Changing a minibinder against a Streptomyces STAS domain-containing protein

Target, the STAS domain-containing protein (possibly a single domain of it): MDAIKPAVMHITGRITPADVPRLCEELRHLLRDDGTGGGAPCEVFCDVGGLAQVNLAAVDALARLHLTARRHGSRLRLRNAGPDLLTLLDLVGLPELADAA

Starting binder: NYNDEALARGEKIPPENVEEALEEAEEIVEELREMGSVAYKVLKRIVEKVKKGISKEEARRLYRIAKMAFKEVKERKLKEGFAILTGINAALA

Here is the predicted structure of the unmutated complex.
């Protein structure tokens, strides 16, 4: 059983709705390019420490990334999430993203 | 109506009118259920928490965070629902 290096993506700046498709495509690329014969990675980490502000578009982006990862058999985990973002995630029904590694 | 007029002037909703204001907020949530947006989900969840009862500290925290999140919201009905929750929070504080 081989150790697999976890995939990491970064979200920085102010997120707008236009960024969401690009972020989802970046995640899909990570899920494919980490491919061994065993498929997608078990976990993908999303570092949000570079977010310029916590807004609804950022929460929407994270919700969509969460669903995308689940559909590929992976789990999205956050890094460097602040308390305001964590509260918004809980309000929209995504508290599991708050369980940082 | 009275609750909307009080919110427009920045006044607290009188405690005896909180139940009516919650019913109004619930109607707005129902009208918006087809949106499926993150803003709708936040509004709906906060209405549910207020109905169940929350501490003053939790209410202040949720209100501050919702205010920040709703700053860029344009939908009139979402803003109306949020304004009602603002008045309820002030009345319960």
């Amino acid at each position: 059983m081989d150790a697999i290096k976890p995939a990491v993506m970064h979200i920085t700046g102010r997120i707008t709705p236009a960024d969401v498709p690009r972020l989802c495509e970046e995640l899909r690329h990570l899920l494919r390019d980490d491919g061994t014969g065993g498929g997608a990675p078990c976990e993908v980490f999303c570092d949000v420490g570079g977010l310029a502000q916590v807004n609804l578009a950022a929460v929407d982006a994270l919700a969509r990334l969460h669903l995308t990862a689940r559909r590929h058999g992976s789990r999205l985990r956050l890094r460097n999430a602040g308390p305001d973002l964590l509260t918004l995630l809980d309000l929209v029904g995504l508290p599991e993203l708050a369980d940082a590694a | 109506n009275y609750n909307d007029e009080a919110l427009a002037r920045g006044e607290k909703i009188p405690p005896e009118n909180v139940e009516e204001a919650l019913e109004e907020a619930e109607e707005i949530v129902e009208e918006l259920r087809e949106m499926g947006s993150v803003a709708y989900k936040v509004l709906k969840r906060i209405v549910e928490k207020v109905k169940k009862g929350i501490s003053k500290e939790e209410a202040r925290r949720l209100y501050r965070i919702a205010k920040m999140a709703f700053k860029e919201v344009k939908e009139r009905k979402l803003k109306e629902g949020f304004a009602i929750l603002t008045g309820i929070n002030a009345a319960l504080a």

Every structure and outcome here is a computer prediction, with nothing measured in a lab.

1. Q: How does R64K+I65F in the binder look for binding? A: Poor; predicted binding deteriorates. In the binder's fourth helix, R64 forms a salt bridge with target D84, and I65 lies against target D84, T87 and L88. The variant keeps the charge and adds an aromatic ring, but cannot be placed reliably, so contacts cannot explain the loss. The start remains the parent sequence.

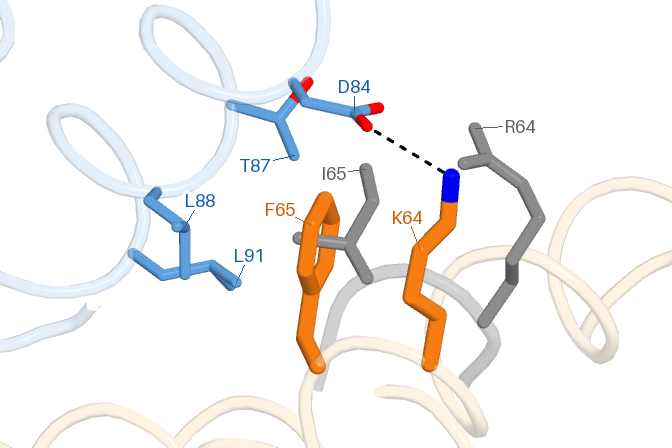
I65F+R64K beside target D84, T87, L88 and L91, with old side chains gray, new ones orange and target residues blue. Here and below, any dashes link polar atoms that lie close in one sampled model; the description keeps to bonds found in a majority of the models.

2. Q: Explain briefly how R64K+I65F+A69G+N89L changes binding. A: It greatly boosts predicted binding, and this variant becomes the parent sequence. Binder K64 keeps the salt bridge, F65 additionally reaches target L91, and G69 gives up most of alanine's contact with target L56 and L88. Binder M68 now meets target N55 and L56, although E72 loses its salt bridge to target R14. Only A69G+N89L separates this from variant 1. Binder position 89 makes no lasting contact, so A69G is the likelier cause, perhaps by letting the helix settle differently.

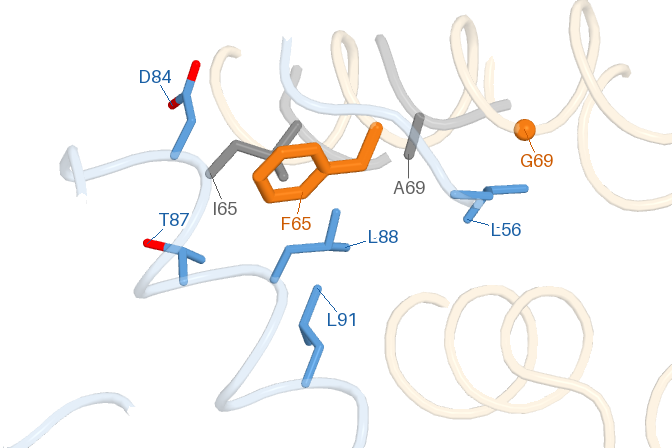
I65F+A69G beside target L56, D84, T87, L88 and L91.

3. Q: Could V42N+K49I+F65D+M68W weaken the interaction? A: Yes, it is predicted to weaken it severely. The four original side chains all touch target L88 or L91, and no dependable binding arrangement emerges without them. Polar asparagine and charged aspartate probably suit these leucines badly, though no single change can be blamed.

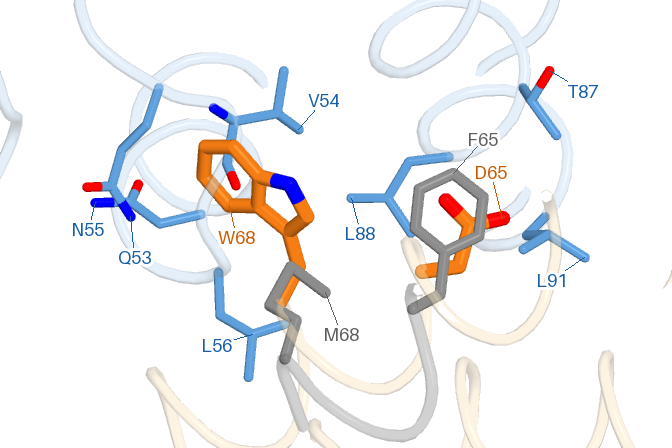
M68W+F65D overlaid on the parent's pose, near target N55, L56, T87, L88 and L91.

4. Q: How does N1S look for binding? A: Unremarkable, with predicted binding about the same. Neither polar residue holds a contact with the target from this loop at the start of the binder. The parent sequence stays.

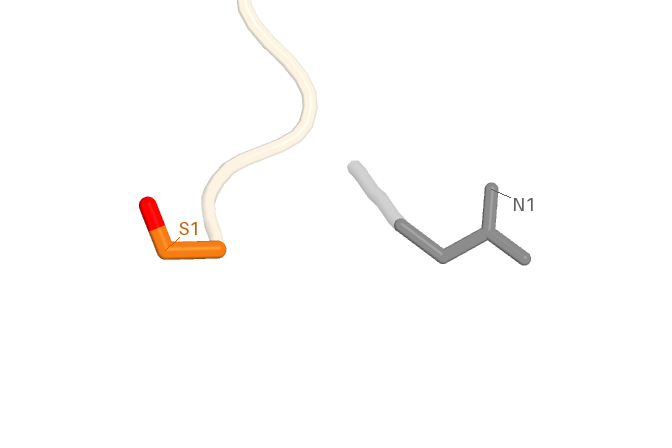
N1S, with the parent overlaid on the new pose and no target residue nearby.

5. Q: What does K41W+V42E+R61N+V73Y do to binding? A: It sharply erodes predicted binding. In the parent, binder V42 rests on target L88 and binder R61 on target T87, while the other two positions only graze the target. The variant's placement is uncertain, but putting glutamate's charge against a leucine is one plausible cost.

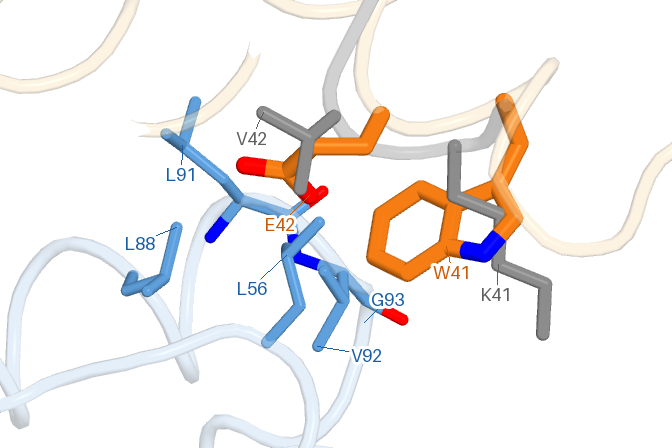
V42E+K41W overlaid on the parent's pose, near target L56, L88, L91 and V92.

6. Q: Could N1S+L62F weaken the interaction? A: Unlikely; it is predicted to strengthen it, and both changes enter the parent sequence. In the binder's fourth helix, F62 touches target L91 as leucine did, and binder I46 regains a contact with that same residue. Since N1S alone made little difference, the larger ring probably helps by enclosing target L91 more snugly.

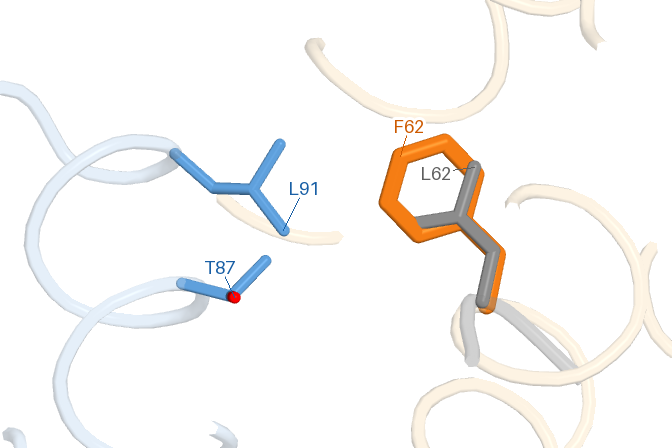
L62F beside target T87 and L91.

7. Q: How does K41W+V42M+R45F+M68L look for binding? A: Very poor; modelled binding deteriorates greatly. From the binder's third helix, W41 stays on target V92, M42 adds target L56 and V92, and F45 adds target V92 and G93. Binder L68, however, loses methionine's reach to target L88. That loss or the removal of two positive charges may matter, but the mostly broader contacts do not explain so large a drop.

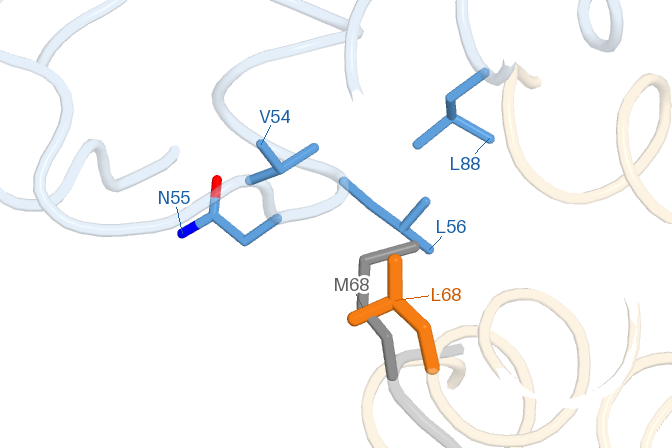
M68L beside target V54, N55, L56 and L88.

8. Q: Explain briefly how A39G+R61N+K64R+F65W changes binding. A: It badly erodes predicted binding, leaving no trustworthy pose. In the parent, binder R61 makes a salt bridge with target D84 and a hydrogen bond with target T87, which short, neutral asparagine is unlikely to reproduce. Tryptophan may also crowd binder position 65, and glycine may loosen the third helix.

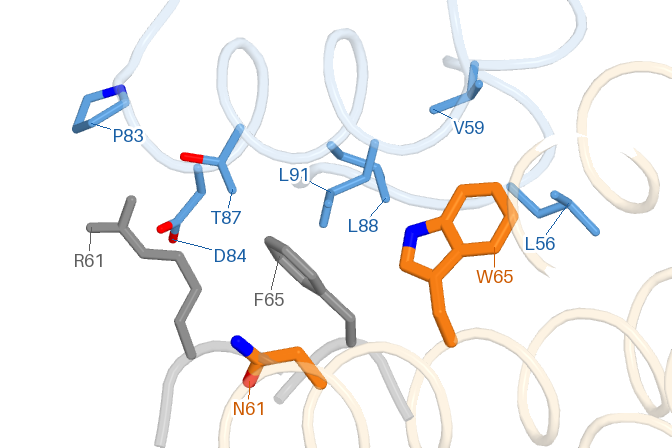
F65W+R61N beside target L56, D84, T87, L88 and L91.

9. Q: Could E75N weaken the interaction? A: Unlikely; it is expected to stay similar. The change removes a negative charge from a binder loop position that has no persistent target contact before or after. It is not carried forward.

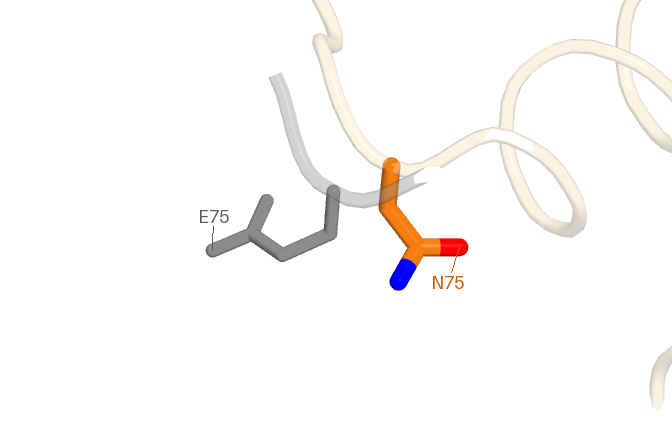
E75N, with no target residue close enough to draw.

10. Q: How does F62H+F65I look for binding? A: Poor; computed binding declines. Binder H62 still meets target L91, but is more polar than phenylalanine. Binder I65 no longer reaches target D84, and binder R61 stops resting against target T87. Either a poorer hydrophobic match or a smaller side chain could account for the decline.

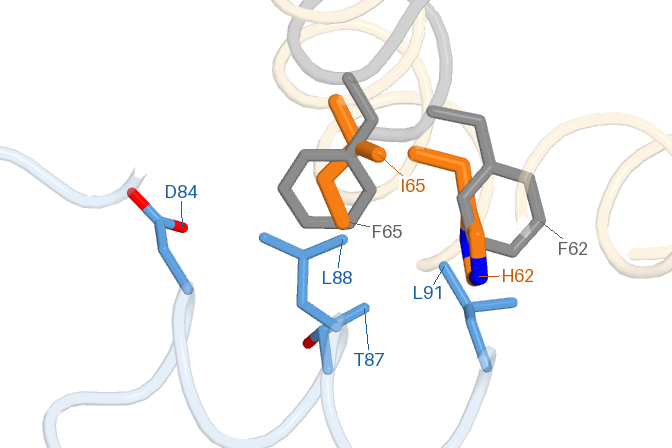
F65I+F62H beside target D84, T87, L88 and L91.

11. Q: What does R61H+F62L+K64Y+F65S do to binding? A: It erodes predicted binding severely. The binder loses both basic side chains that pair with target D84 and both rings that cover target L91. The new contacts cannot be determined, but charge pairing and hydrophobic burial probably suffer together.

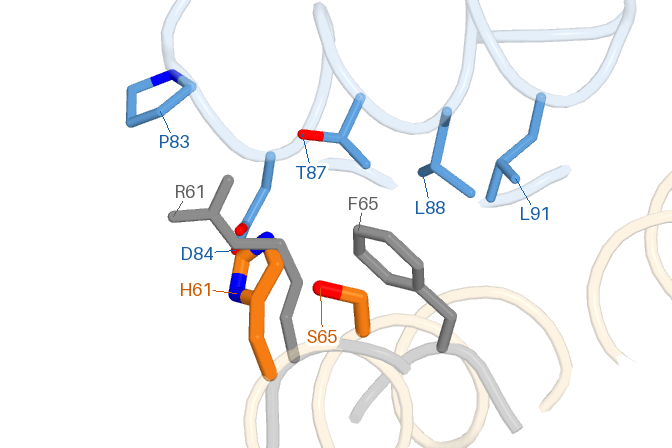
F65S+R61H overlaid on the parent's pose, near target D84, T87, L88 and L91.

12. Q: Could F65D weaken the interaction? A: Yes, a large weakening is predicted. Binder F65 spans target D84, T87, L88 and L91, whereas aspartate touches only T87. The binder shifts, and its V38, V42 and R45 lose their packing against target V59, L88 and L91, respectively. This lone change shows how much position 65 matters: a short, acidic side chain probably leaves the leucines uncovered and repels target D84.

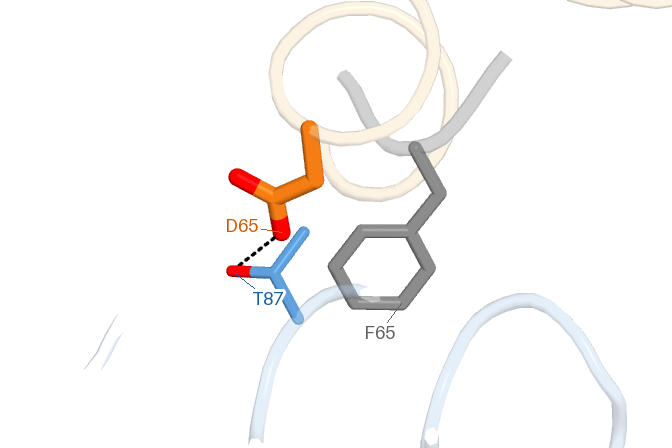
F65D beside target T87, with the parent overlaid on the new pose.

13. Q: How does R45A+G69Y look for binding? A: Unremarkable, with modelled binding little changed. Binder A45 still touches target L91. Binder Y69 hydrogen-bonds to the backbone of target V54 and lies against target N55, L56 and L88. Meanwhile, binder K41, F65 and M68 lose contact with target V92, L91 and L56, respectively, so gains and losses may cancel. Position 69 can evidently hold a large ring in this setting, but the parent sequence stays.

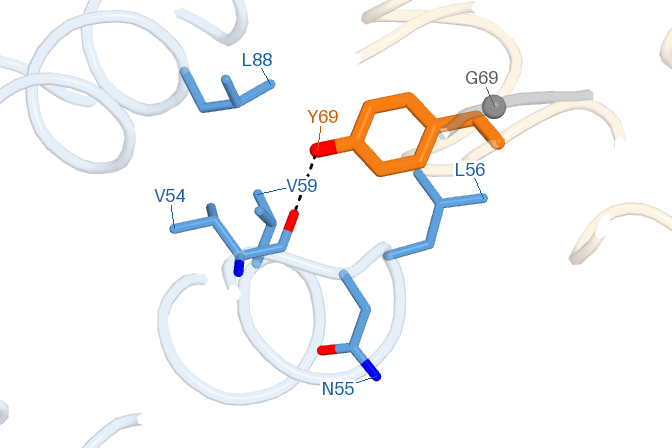
G69Y beside target V54, N55, L56, V59 and L88.

14. Q: Explain briefly how V42I changes binding. A: It boosts predicted binding and joins the parent sequence. In the binder's third helix, I42 keeps valine's contact with target L88 and extends to target V92, while binder A39 settles against target L56. The extra carbon probably fills a small hydrophobic gap.

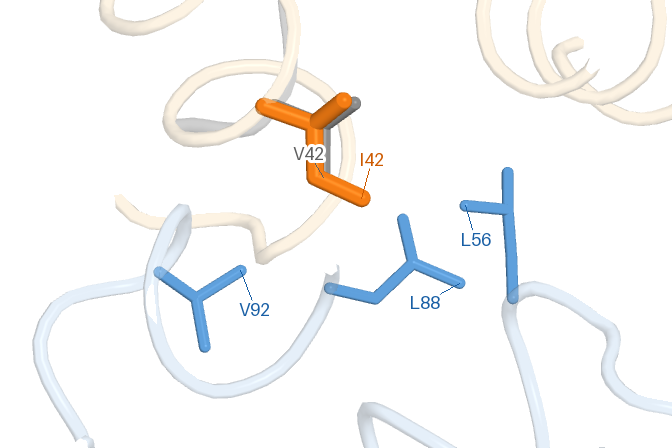
V42I beside target L56, L88 and V92.

15. Q: Could F65Y weaken the interaction? A: Unlikely; it is predicted to stay similar. Tyrosine preserves the ring's contacts with target D84, T87, L88 and L91 and adds a hydrogen bond to D84. That bond may only repay the cost of taking the hydroxyl out of water. The parent sequence keeps F65.

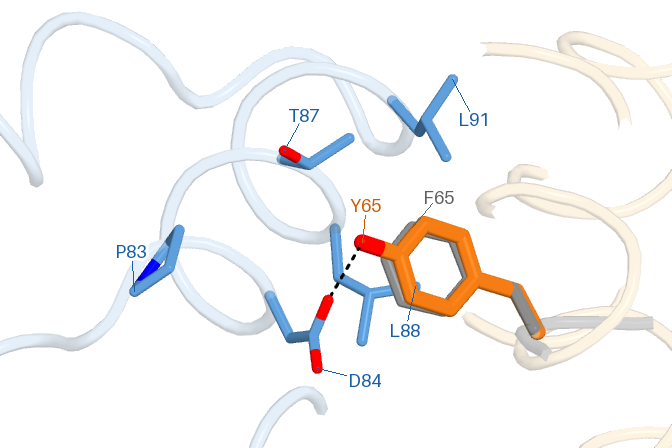
F65Y beside target P83, D84, T87, L88 and L91.

16. Q: How does K64R+F65I look for binding? A: Poor; predicted binding deteriorates. Binder R64 maintains the salt bridge with target D84, but binder I65 falls short of that residue. Binder F62 gains target T87, while binder A39 loses target L56. The resemblance to variant 10 points toward the missing ring, although neither variant isolates F65I.

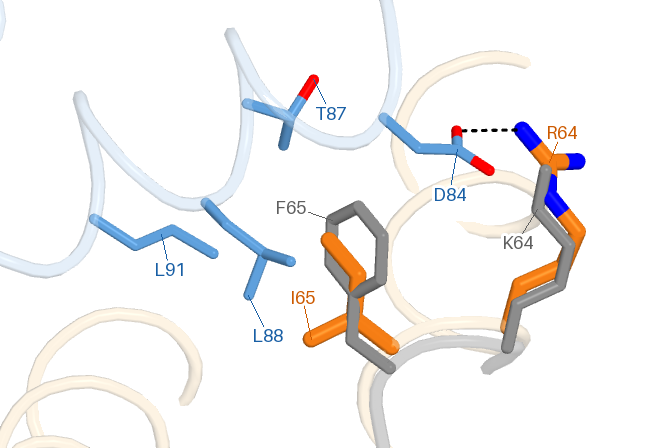
F65I+K64R beside target D84, T87, L88 and L91.

17. Q: What does V38Y+I42N+R61Y+E72Y do to binding? A: It greatly erodes predicted binding. In the parent, binder V38 lies on target V59 and D60, and binder E72 touches target N55 and hydrogen-bonds to the backbone of target L56. The variant replaces both with bulky rings, and also removes the binder's hydrophobic I42 and charged R61. With no credible pose, these possible costs cannot be separated.

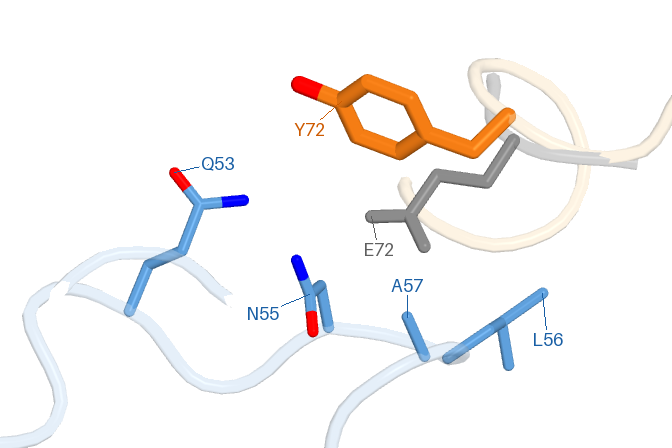
E72Y overlaid on the parent's pose, near target Q53, N55, L56 and A57.

The best design is variant 14, which carries N1S+V42I+L62F+R64K+I65F+A69G+N89L and is predicted to bind far better than the start, with a confidently modelled interface.

Final binder: SYNDEALARGEKIPPENVEEALEEAEEIVEELREMGSVAYKILKRIVEKVKKGISKEEARRFYKFAKMGFKEVKERKLKEGFAILTGILAALA

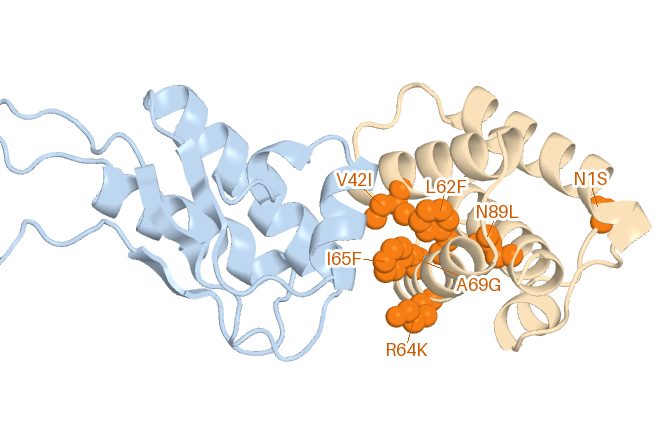
The final complex, with the target pale blue, the binder pale orange and side chains that differ from the start as orange spheres.

The predictions favor a binder whose third and fourth helices cover the target's hydrophobic L56, L88, L91 and V92. At binder position 65 they favor phenylalanine or tyrosine, although phenylalanine's arrival with R64K paid off only alongside A69G+N89L. They also favor isoleucine at binder position 42, against target L88 and V92, and phenylalanine at 62, against target L91.

Around this core, the best design pairs binder R61 and K64 with target D84, sets binder V38 against target V59 and D60, and places binder M68 and E72 on target N55 and L56. None of these positions is changed alone, so their preferences are less certain.

The predictions most clearly disfavor aspartate at binder position 65. Combinations that shrink that side chain, make position 42 polar or replace R61 also fare poorly, and extra contacts or hydrogen bonds do not by themselves ensure better predicted binding.